Reading a minibinder's interface with the toxin RelE

The starting design is an 86-residue helical minibinder that rests its first and third helices against the addiction module toxin RelE from Verrucomicrobiota.

Target sequence: MRLLLSRKISRKEFGRILPADDLAVLQRTARVVLATPIAGSGLPKGTRLLKAYGTSRSGPKRVIYLLAVAENDLFLLFYRDKNDPLGANATMKNPAFRTQLHRYLDLLQQDIQANAVDPIPLA

Starting design: DYYSVPLFLKNAFVEHMNELYNALTDKGKKKALKKILKDFKKEFNARAKIYFKVVAGGDEEAIEDQQEKLQLIATDYFKKLEEAAQ

Structure prediction before any mutation:
């Protein structure tokens, strides 16, 4: 399994620099993320939406990943505080979540096509 | 399936612990990892008992809250494993 970070998504979620403590949360959550899939439609074919939970120095985080099943590639979509409205209600029943999900899927597609996606080591 | 979540998480934890354990030669660090695994299993199994009762109740929001608590135990203990292995 590869953990992959789109440059546009990284800029939106972390700004200019991904802090080491938040990178560690991504690495830890990637190991358990298959436990809690988010039900829904409208995803790219052959993908699943997954939710994970970890704690950084700044508190509890909710992490949303897109899994490309055949490739076993895990893409970060959202990295949010528990109290962030999107982090607190990350479900396809939430219209605000669906809107942001479609925007981030477009950003991800752009970066895939531009080869602007970077692997994160899991070891 | 909600009922498979605790076993999946425990297996993922043991897999990571074994990766760190097998990469080490320091016997003190290996012993520390085994203690962390024992502590993890105690805390995780106690939470899993609560989780199974909540799953039986059928409230999806309550089930999701317990899933978060189970995952946080696993990911917080991953941090302890990684620190002890360094």
């Amino acid at each position: 399994m590869r953990l992959l970070l789109s440059r546009k998504i990284s800029r939106k979620e972390f700004g200019r620099i991904l802090p080491a403590d938040d990178l560690a949360v991504l690495q830890r959550t990637a190991r358990v993320v298959l436990a809690t899939p988010i039900a829904g439609s409208g995803l790219p074919k052959g993908t699943r939406l997954l939710k994970a939970y970890g704690t950084s120095r700044s508190g509890p985080k909710r992490v949303i990943y897109l899994l490309a099943v055949a490739e076993n590639d895990l893409f970060l979509l959202f990295y949010r505080d528990k109290n962030d409205p999107l982090g607190a209600n990350a479900t396809m029943k939430n219209p605000a979540f669906r809107t942001q999900l479609h925007r981030y899927l477009d950003l991800l597609q752009q970066d895939i096509q531009a080869n602007a996606v970077d692997p994160i080591p899991l070891a | 399936d909600y009922y498979s979540v605790p076993l999946f998480l425990k297996n993922a934890f043991v897999e990571h612990m074994n990766e760190l354990y097998n990469a080490l030669t320091d016997k003190g660090k290996k012993k520390a990892l085994k203690k962390i695994l024992k502590d993890f299993k105690k805390e995780f199994n106690a939470r899993a008992k609560i989780y199974f009762k909540v799953v039986a109740g059928g409230d999806e929001e309550a089930i999701e809250d317990q899933q978060e608590k189970l995952q946080l135990i696993a990911t917080d203990y991953f941090k302890k494993l990684e620190e002890a292995a360094q």

Binder helix 1 meets the target helix carrying Arg31, Val32 and Ala35, while helix 3 spans that helix and the target strand around Tyr53. All structures and binding outcomes here come from computation, not experiment. Each variant changes the best design so far.

Problem. In helix 3, Thr75 touches target Arg28 and Thr29 and hydrogen-bonds to the Tyr53 backbone, while Phe78 lies against target Arg28, Arg31 and Val32. Is p.Thr75Ile/p.Phe78Tyr predicted to outperform the starting design?

Solution. No, it underperforms badly, with no reliable modelled placement. Isoleucine cannot make threonine's side-chain hydrogen bond, and tyrosine adds a hydroxyl to a packed site; either could be responsible.

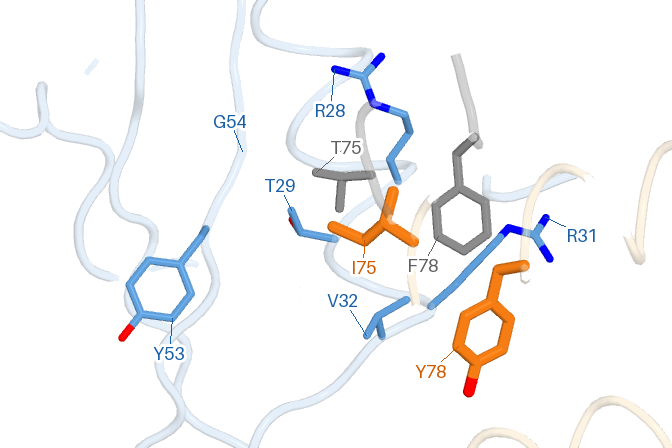
Changes p.Thr75Ile/p.Phe78Tyr near target Arg28, Val32 and Tyr53, with old side chains gray, new ones orange and target residues blue. These views use one predicted model apiece and draw its polar contacts as dashes; the text counts only contacts that most of the models share.

Problem. Glu83, in helix 3, has no lasting target contact. Does p.Glu83Asp cost us anything in predicted binding?

Solution. No, it gains, and the change is kept. The shorter aspartate also makes no lasting contact, so the contacts leave the gain unexplained.

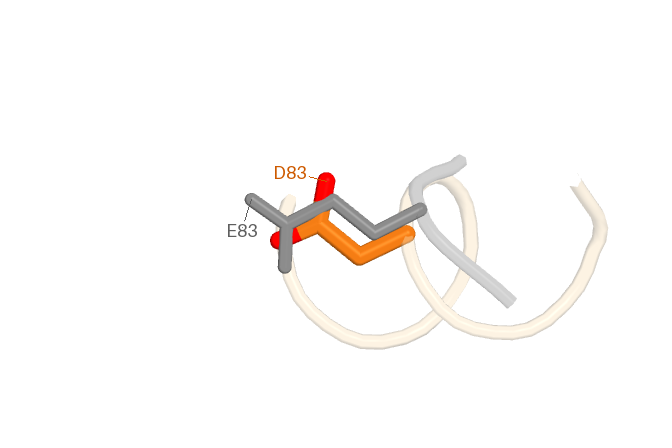
Change p.Glu83Asp, with no target residue close enough to draw.

Problem. Glu68, in helix 3, rests on target Tyr53 and forms salt bridges with target Arg62 and Lys82. Is p.Glu68Tyr expected to strengthen or weaken the complex?

Solution. It weakens it greatly, leaving no dependable docking. A bulky neutral ring probably cannot replace a carboxylate between two positive groups.

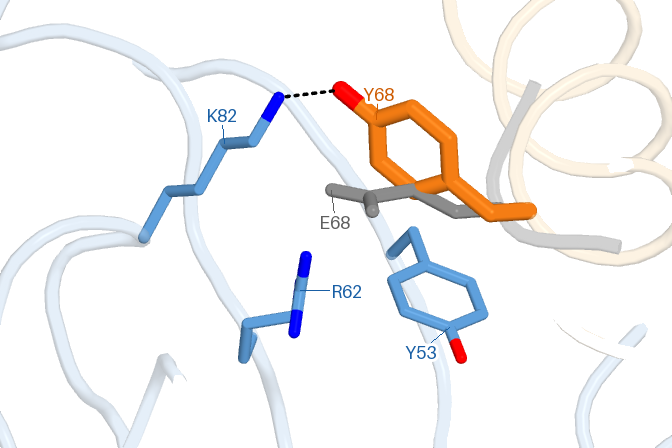
Change p.Glu68Tyr beside target Tyr53, Arg62 and Lys82.

Problem. Glu68 pairs with those two target charges, and Thr75 bonds to the target's Tyr53 backbone. Would p.Glu68Asn/p.Thr75His be predicted to outcompete the best design so far?

Solution. No, plausibly it would lose by far, and its placement is uncertain. Asparagine lacks the charge and histidine may crowd the strand, though their effects cannot be separated.

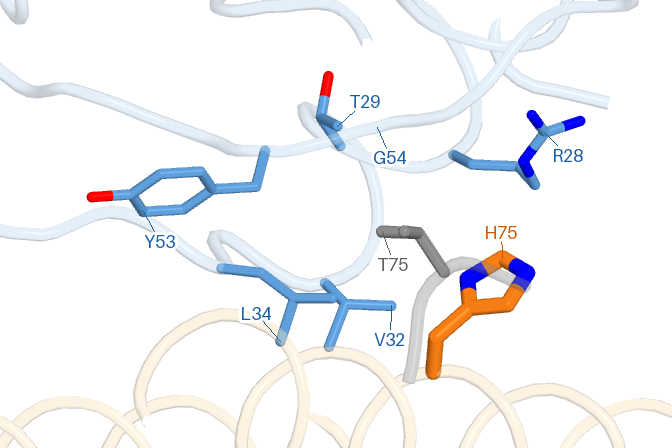
Change p.Thr75His near target Arg28, Thr29 and Tyr53.

Problem. Near Glu68 and its salt bridges, binder Gln71 touches target Val32, Ala52 and Tyr53 and hydrogen-bonds to Thr36 and the Tyr53 backbone. Does p.Glu68Asp/p.Gln71Met outperform the best design so far in computed binding?

Solution. No, it falls far behind, without a trustworthy fit. Aspartate keeps the charge but may not reach its partners, while methionine gives up the hydrogen bonds. This pair alone convicts neither.

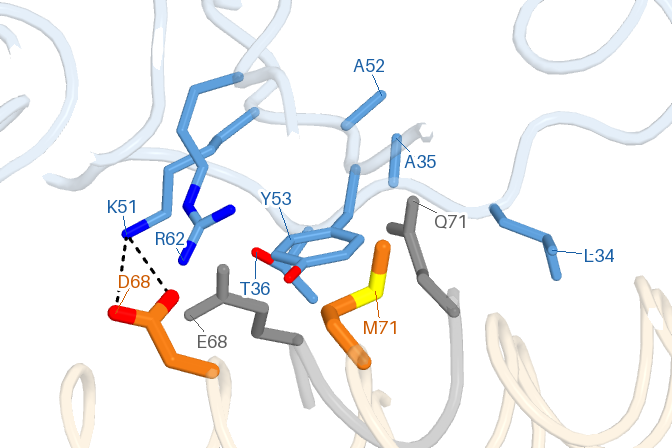
Changes p.Glu68Asp/p.Gln71Met near target Thr36, Tyr53 and Arg62.

Problem. His16, in helix 1, touches and hydrogen-bonds to target Arg31; Phe78 covers target Arg28, Arg31 and Val32. Does p.His16Tyr/p.Phe78Met cost any predicted binding?

Solution. No, binding improves, and both changes carry forward. Tyr16 lies against Arg31 without the hydrogen bond, and Met78 touches only the two arginines. A broad ring and a flexible chain may suit arginine's flat head and greasy stem, but neither earns sole credit.

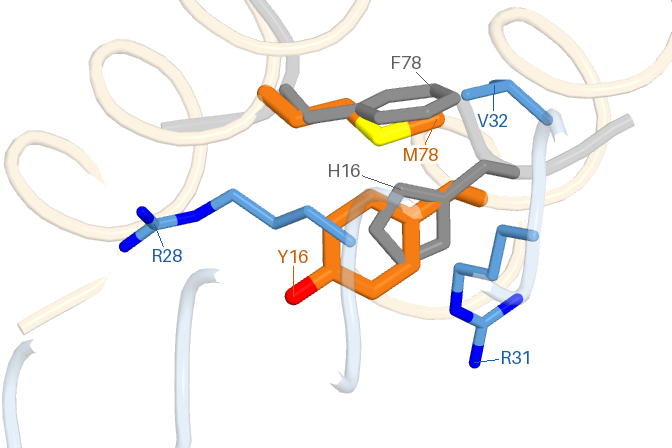
Changes p.His16Tyr/p.Phe78Met beside target Arg28, Arg31 and Val32.

Problem. Ala12, in helix 1, only grazes target Arg31 and Val32, while Thr75 bonds to the target strand. Does p.Ala12Pro/p.Thr75Ile strengthen or weaken the modelled complex?

Solution. It weakens it severely, and no convincing arrangement emerges. Proline tends to break helices, and isoleucine again removes the hydroxyl at 75, so both are suspects.

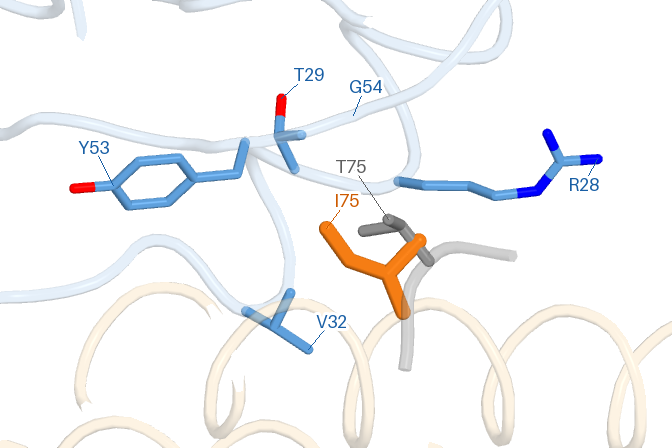
Change p.Thr75Ile near target Arg28, Thr29 and Tyr53.

Problem. Lys34, in binder helix 2, makes no regular contact with the target. Would p.Lys34Glu be expected to outcompete the best design so far?

Solution. Plausibly not; they look evenly matched, so Lys34 stays. Glutamate makes no regular contact either, which probably explains why reversing the charge matters little.

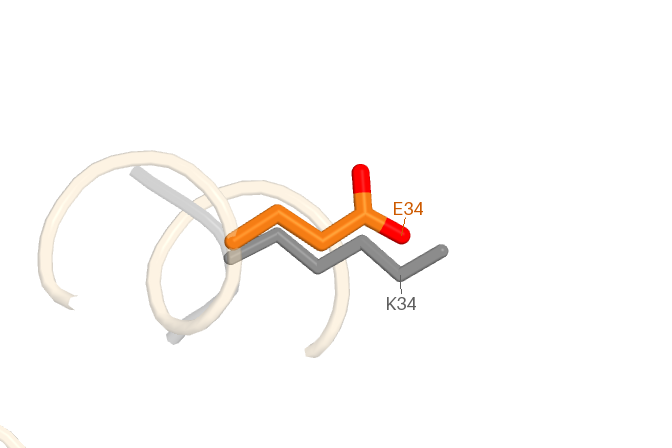
Change p.Lys34Glu, with no target residue near enough to show.

Problem. In helix 3, Asp76 hydrogen-bonds to target Thr55, and Lys79 leans on target Arg28. Is p.Asp76His/p.Lys79Tyr predicted to outperform the best design so far?

Solution. No, it underperforms by a wide margin. Tyr79 still meets Arg28, but His76 loses hold of the target, and Gln71 loses a hydrogen bond to the target's Lys51 backbone. The helix may sit less well along the strand, through either change.

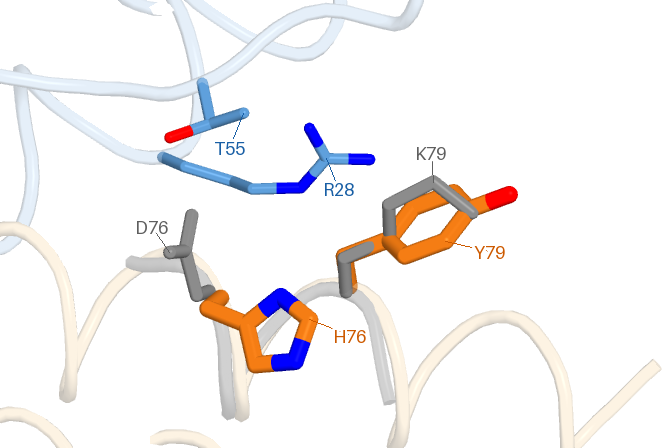
Changes p.Asp76His/p.Lys79Tyr beside target Arg28 and Thr55.

Problem. Lys41, in helix 2, has no stable target contact. Gln71 now hydrogen-bonds to the target backbone at Lys51 and Tyr53 and touches Ala52 and Tyr53. Does p.Lys41Glu/p.Gln71Met cost anything in computed binding?

Solution. No, it gains, and both changes are kept. Met71 nestles among target Val32, Thr36, Ala52 and Tyr53, although binder Glu64 loses its salt bridge to target Lys51. Glu41 makes no stable contact, so nonpolar packing at 71 is the likelier, unproven, cause. That also points to Asp68 in the earlier pairing with methionine.

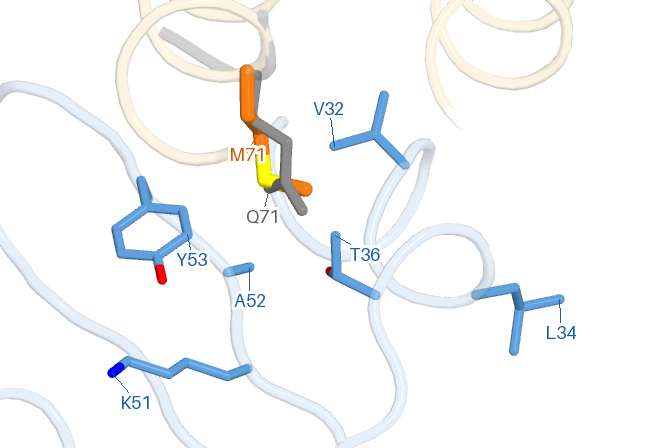
Change p.Gln71Met among target Val32, Thr36, Ala52 and Tyr53.

Problem. Glu68 bridges target Arg62 and Lys82, and Lys79 touches target Arg28. Is p.Glu68Gln/p.Lys79Leu expected to strengthen or weaken the complex?

Solution. It weakens it. Leu79 keeps the Arg28 contact, and Gln68 still rests on target Tyr53 but forms neither salt bridge. Glutamine has glutamate's length, so the missing charge is the likely cause.

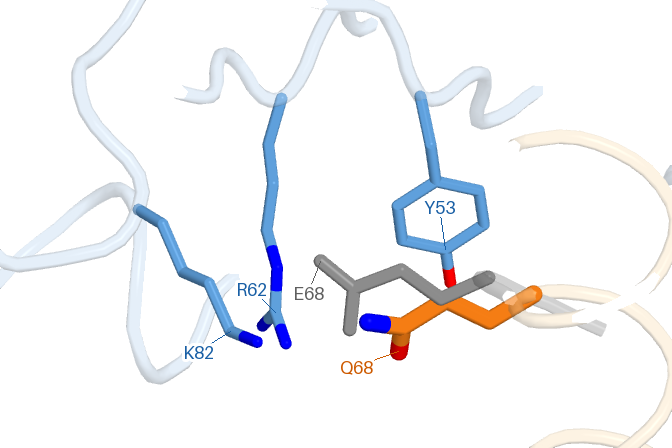
Change p.Glu68Gln beside target Tyr53, Arg62 and Lys82.

Problem. Phe8, in helix 1, covers target Val32, Leu34 and Ala35, while Met71 sits between the target's helix and strand. Would p.Phe8Trp/p.Met71Ile be predicted to outcompete the best design so far?

Solution. No, plausibly it would lose heavily. Trp8 keeps the same partners, but Ile71 reaches only target Thr36 and Tyr53. A shorter, branched chain may fill this pocket poorly, though tryptophan's bulk could contribute.

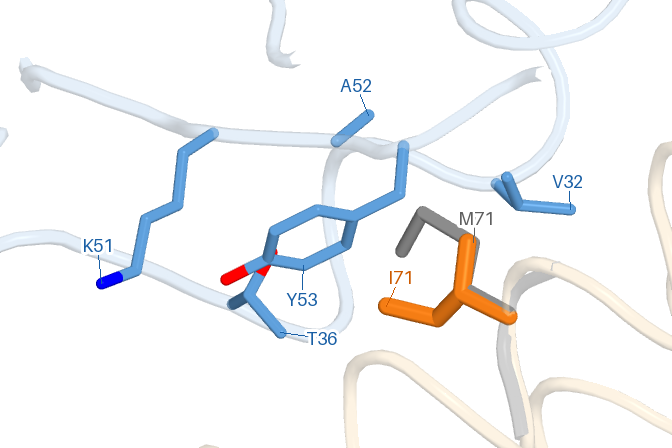
Change p.Met71Ile among target Val32, Thr36, Ala52 and Tyr53.

Problem. Phe8 and Met71 both press on target Val32 and nearby residues. Does p.Phe8Arg/p.Met71Gln outperform the best design so far in modelled binding?

Solution. No, it underperforms. Gln71 hydrogen-bonds to target Thr36 and the strand backbone, but Arg8 touches only target Ala35. A charged chain probably suits that nonpolar patch badly, and giving up methionine may add to the loss.

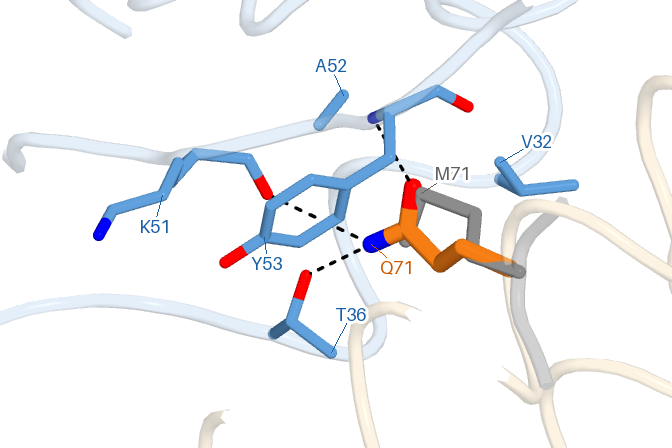
Change p.Met71Gln near target Thr36, Lys51 and Tyr53.

Problem. Met71 occupies the pocket by target Val32 and Ala52, and Met78 lies against target Arg28 and Arg31. Does p.Met71Tyr/p.Met78Leu cost any predicted binding?

Solution. Yes, a great deal. Tyr71 hydrogen-bonds to the target backbone at Thr29, Val32 and Val33, while Leu78 keeps only Arg28. Despite some new contacts elsewhere, Phe8 loses target Val32 and Leu34, and binder Glu19 loses its salt bridge to target Arg31. The large ring may shift the binder, though leucine could share the blame.

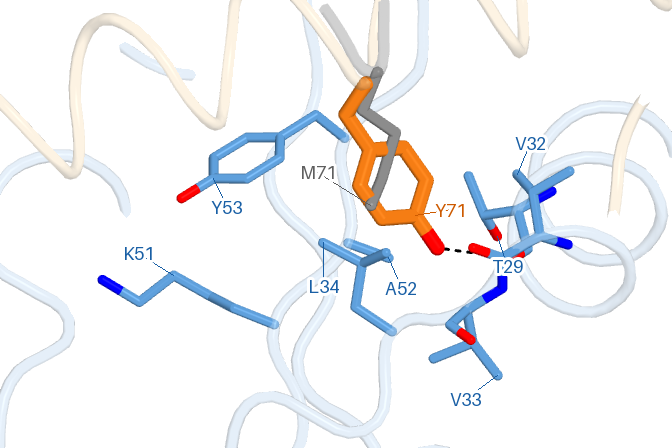
Change p.Met71Tyr among target Thr29, Val32, Val33 and Tyr53.

Problem. Tyr16 lies against target Arg31. Does p.Tyr16Thr strengthen or weaken the computed complex?

Solution. It weakens it, even though Thr16 touches Arg31 and adds a hydrogen bond. A broad ring against this arginine seems worth more than that bond.

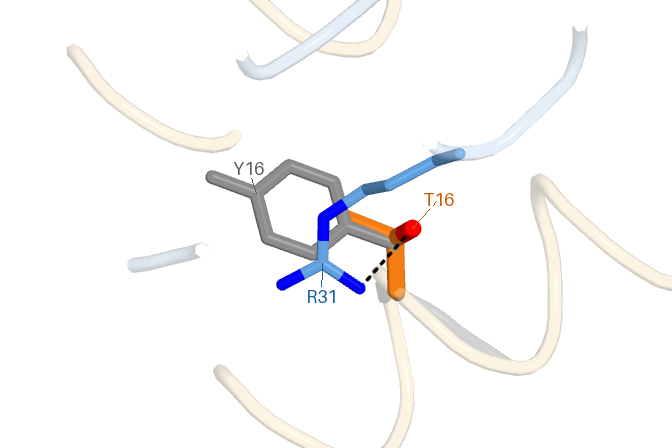
Change p.Tyr16Thr beside target Arg31.

Problem. In helix 1, Leu9 touches target Val32 and Ala35, and Glu19 forms a salt bridge with target Arg31. Would p.Leu9Ala/p.Glu19Gln be expected to outcompete the best design so far?

Solution. No, plausibly it would lose. Ala9 merely brushes the target, and Gln19 offers only a neutral hydrogen bond. Phe8 loses its packing, while binder Val5 and Ala12 gain contacts and Glu64 regains its salt bridge. Helix 1 appears to resettle, having lost both bulk and charge.

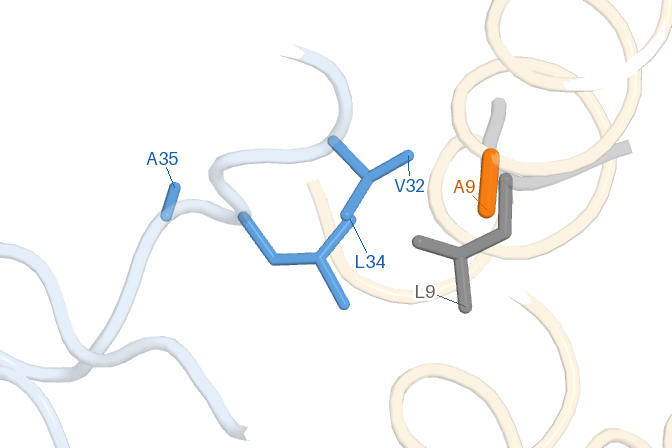
Change p.Leu9Ala near target Val32, Leu34 and Ala35.

The best design overall carries p.His16Tyr/p.Lys41Glu/p.Gln71Met/p.Phe78Met/p.Glu83Asp. It is predicted to bind far better than the start, with a confidently modelled interface.

Final design: DYYSVPLFLKNAFVEYMNELYNALTDKGKKKALKKILKDFEKEFNARAKIYFKVVAGGDEEAIEDQQEKLMLIATDYMKKLEDAAQ

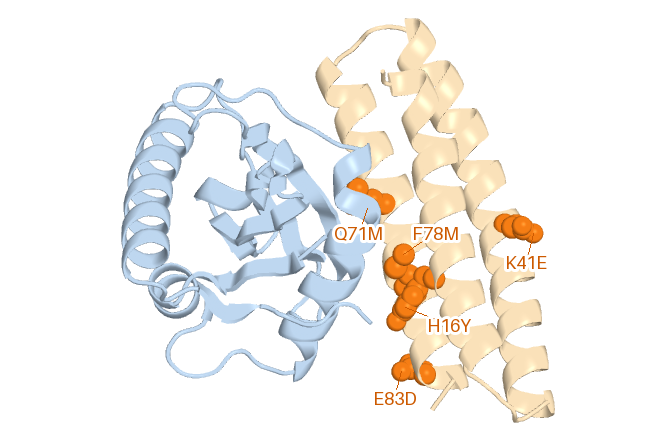
The final complex, with the target pale blue, the binder pale orange and side chains that differ from the start as orange spheres.

The predictions favor nonpolar Phe8 and Leu9 over the target's Val32 and Ala35 patch, and a long, flexible methionine at 71 between its helix and strand. Around target Arg31 they favor a ring at 16, a negative charge at 19 and methionine at 78. Along the target strand they favor Glu68, with the charge and reach to pair with target Arg62 and Lys82, and small hydrogen-bonding side chains, Thr75 and Asp76.

They disfavor replacing Glu68 or Thr75, branched or aromatic residues at 71, a charge at 8, small residues at 9 or 16, and proline in helix 1. Most of these lessons come from paired changes, so the individual preferences remain inferences.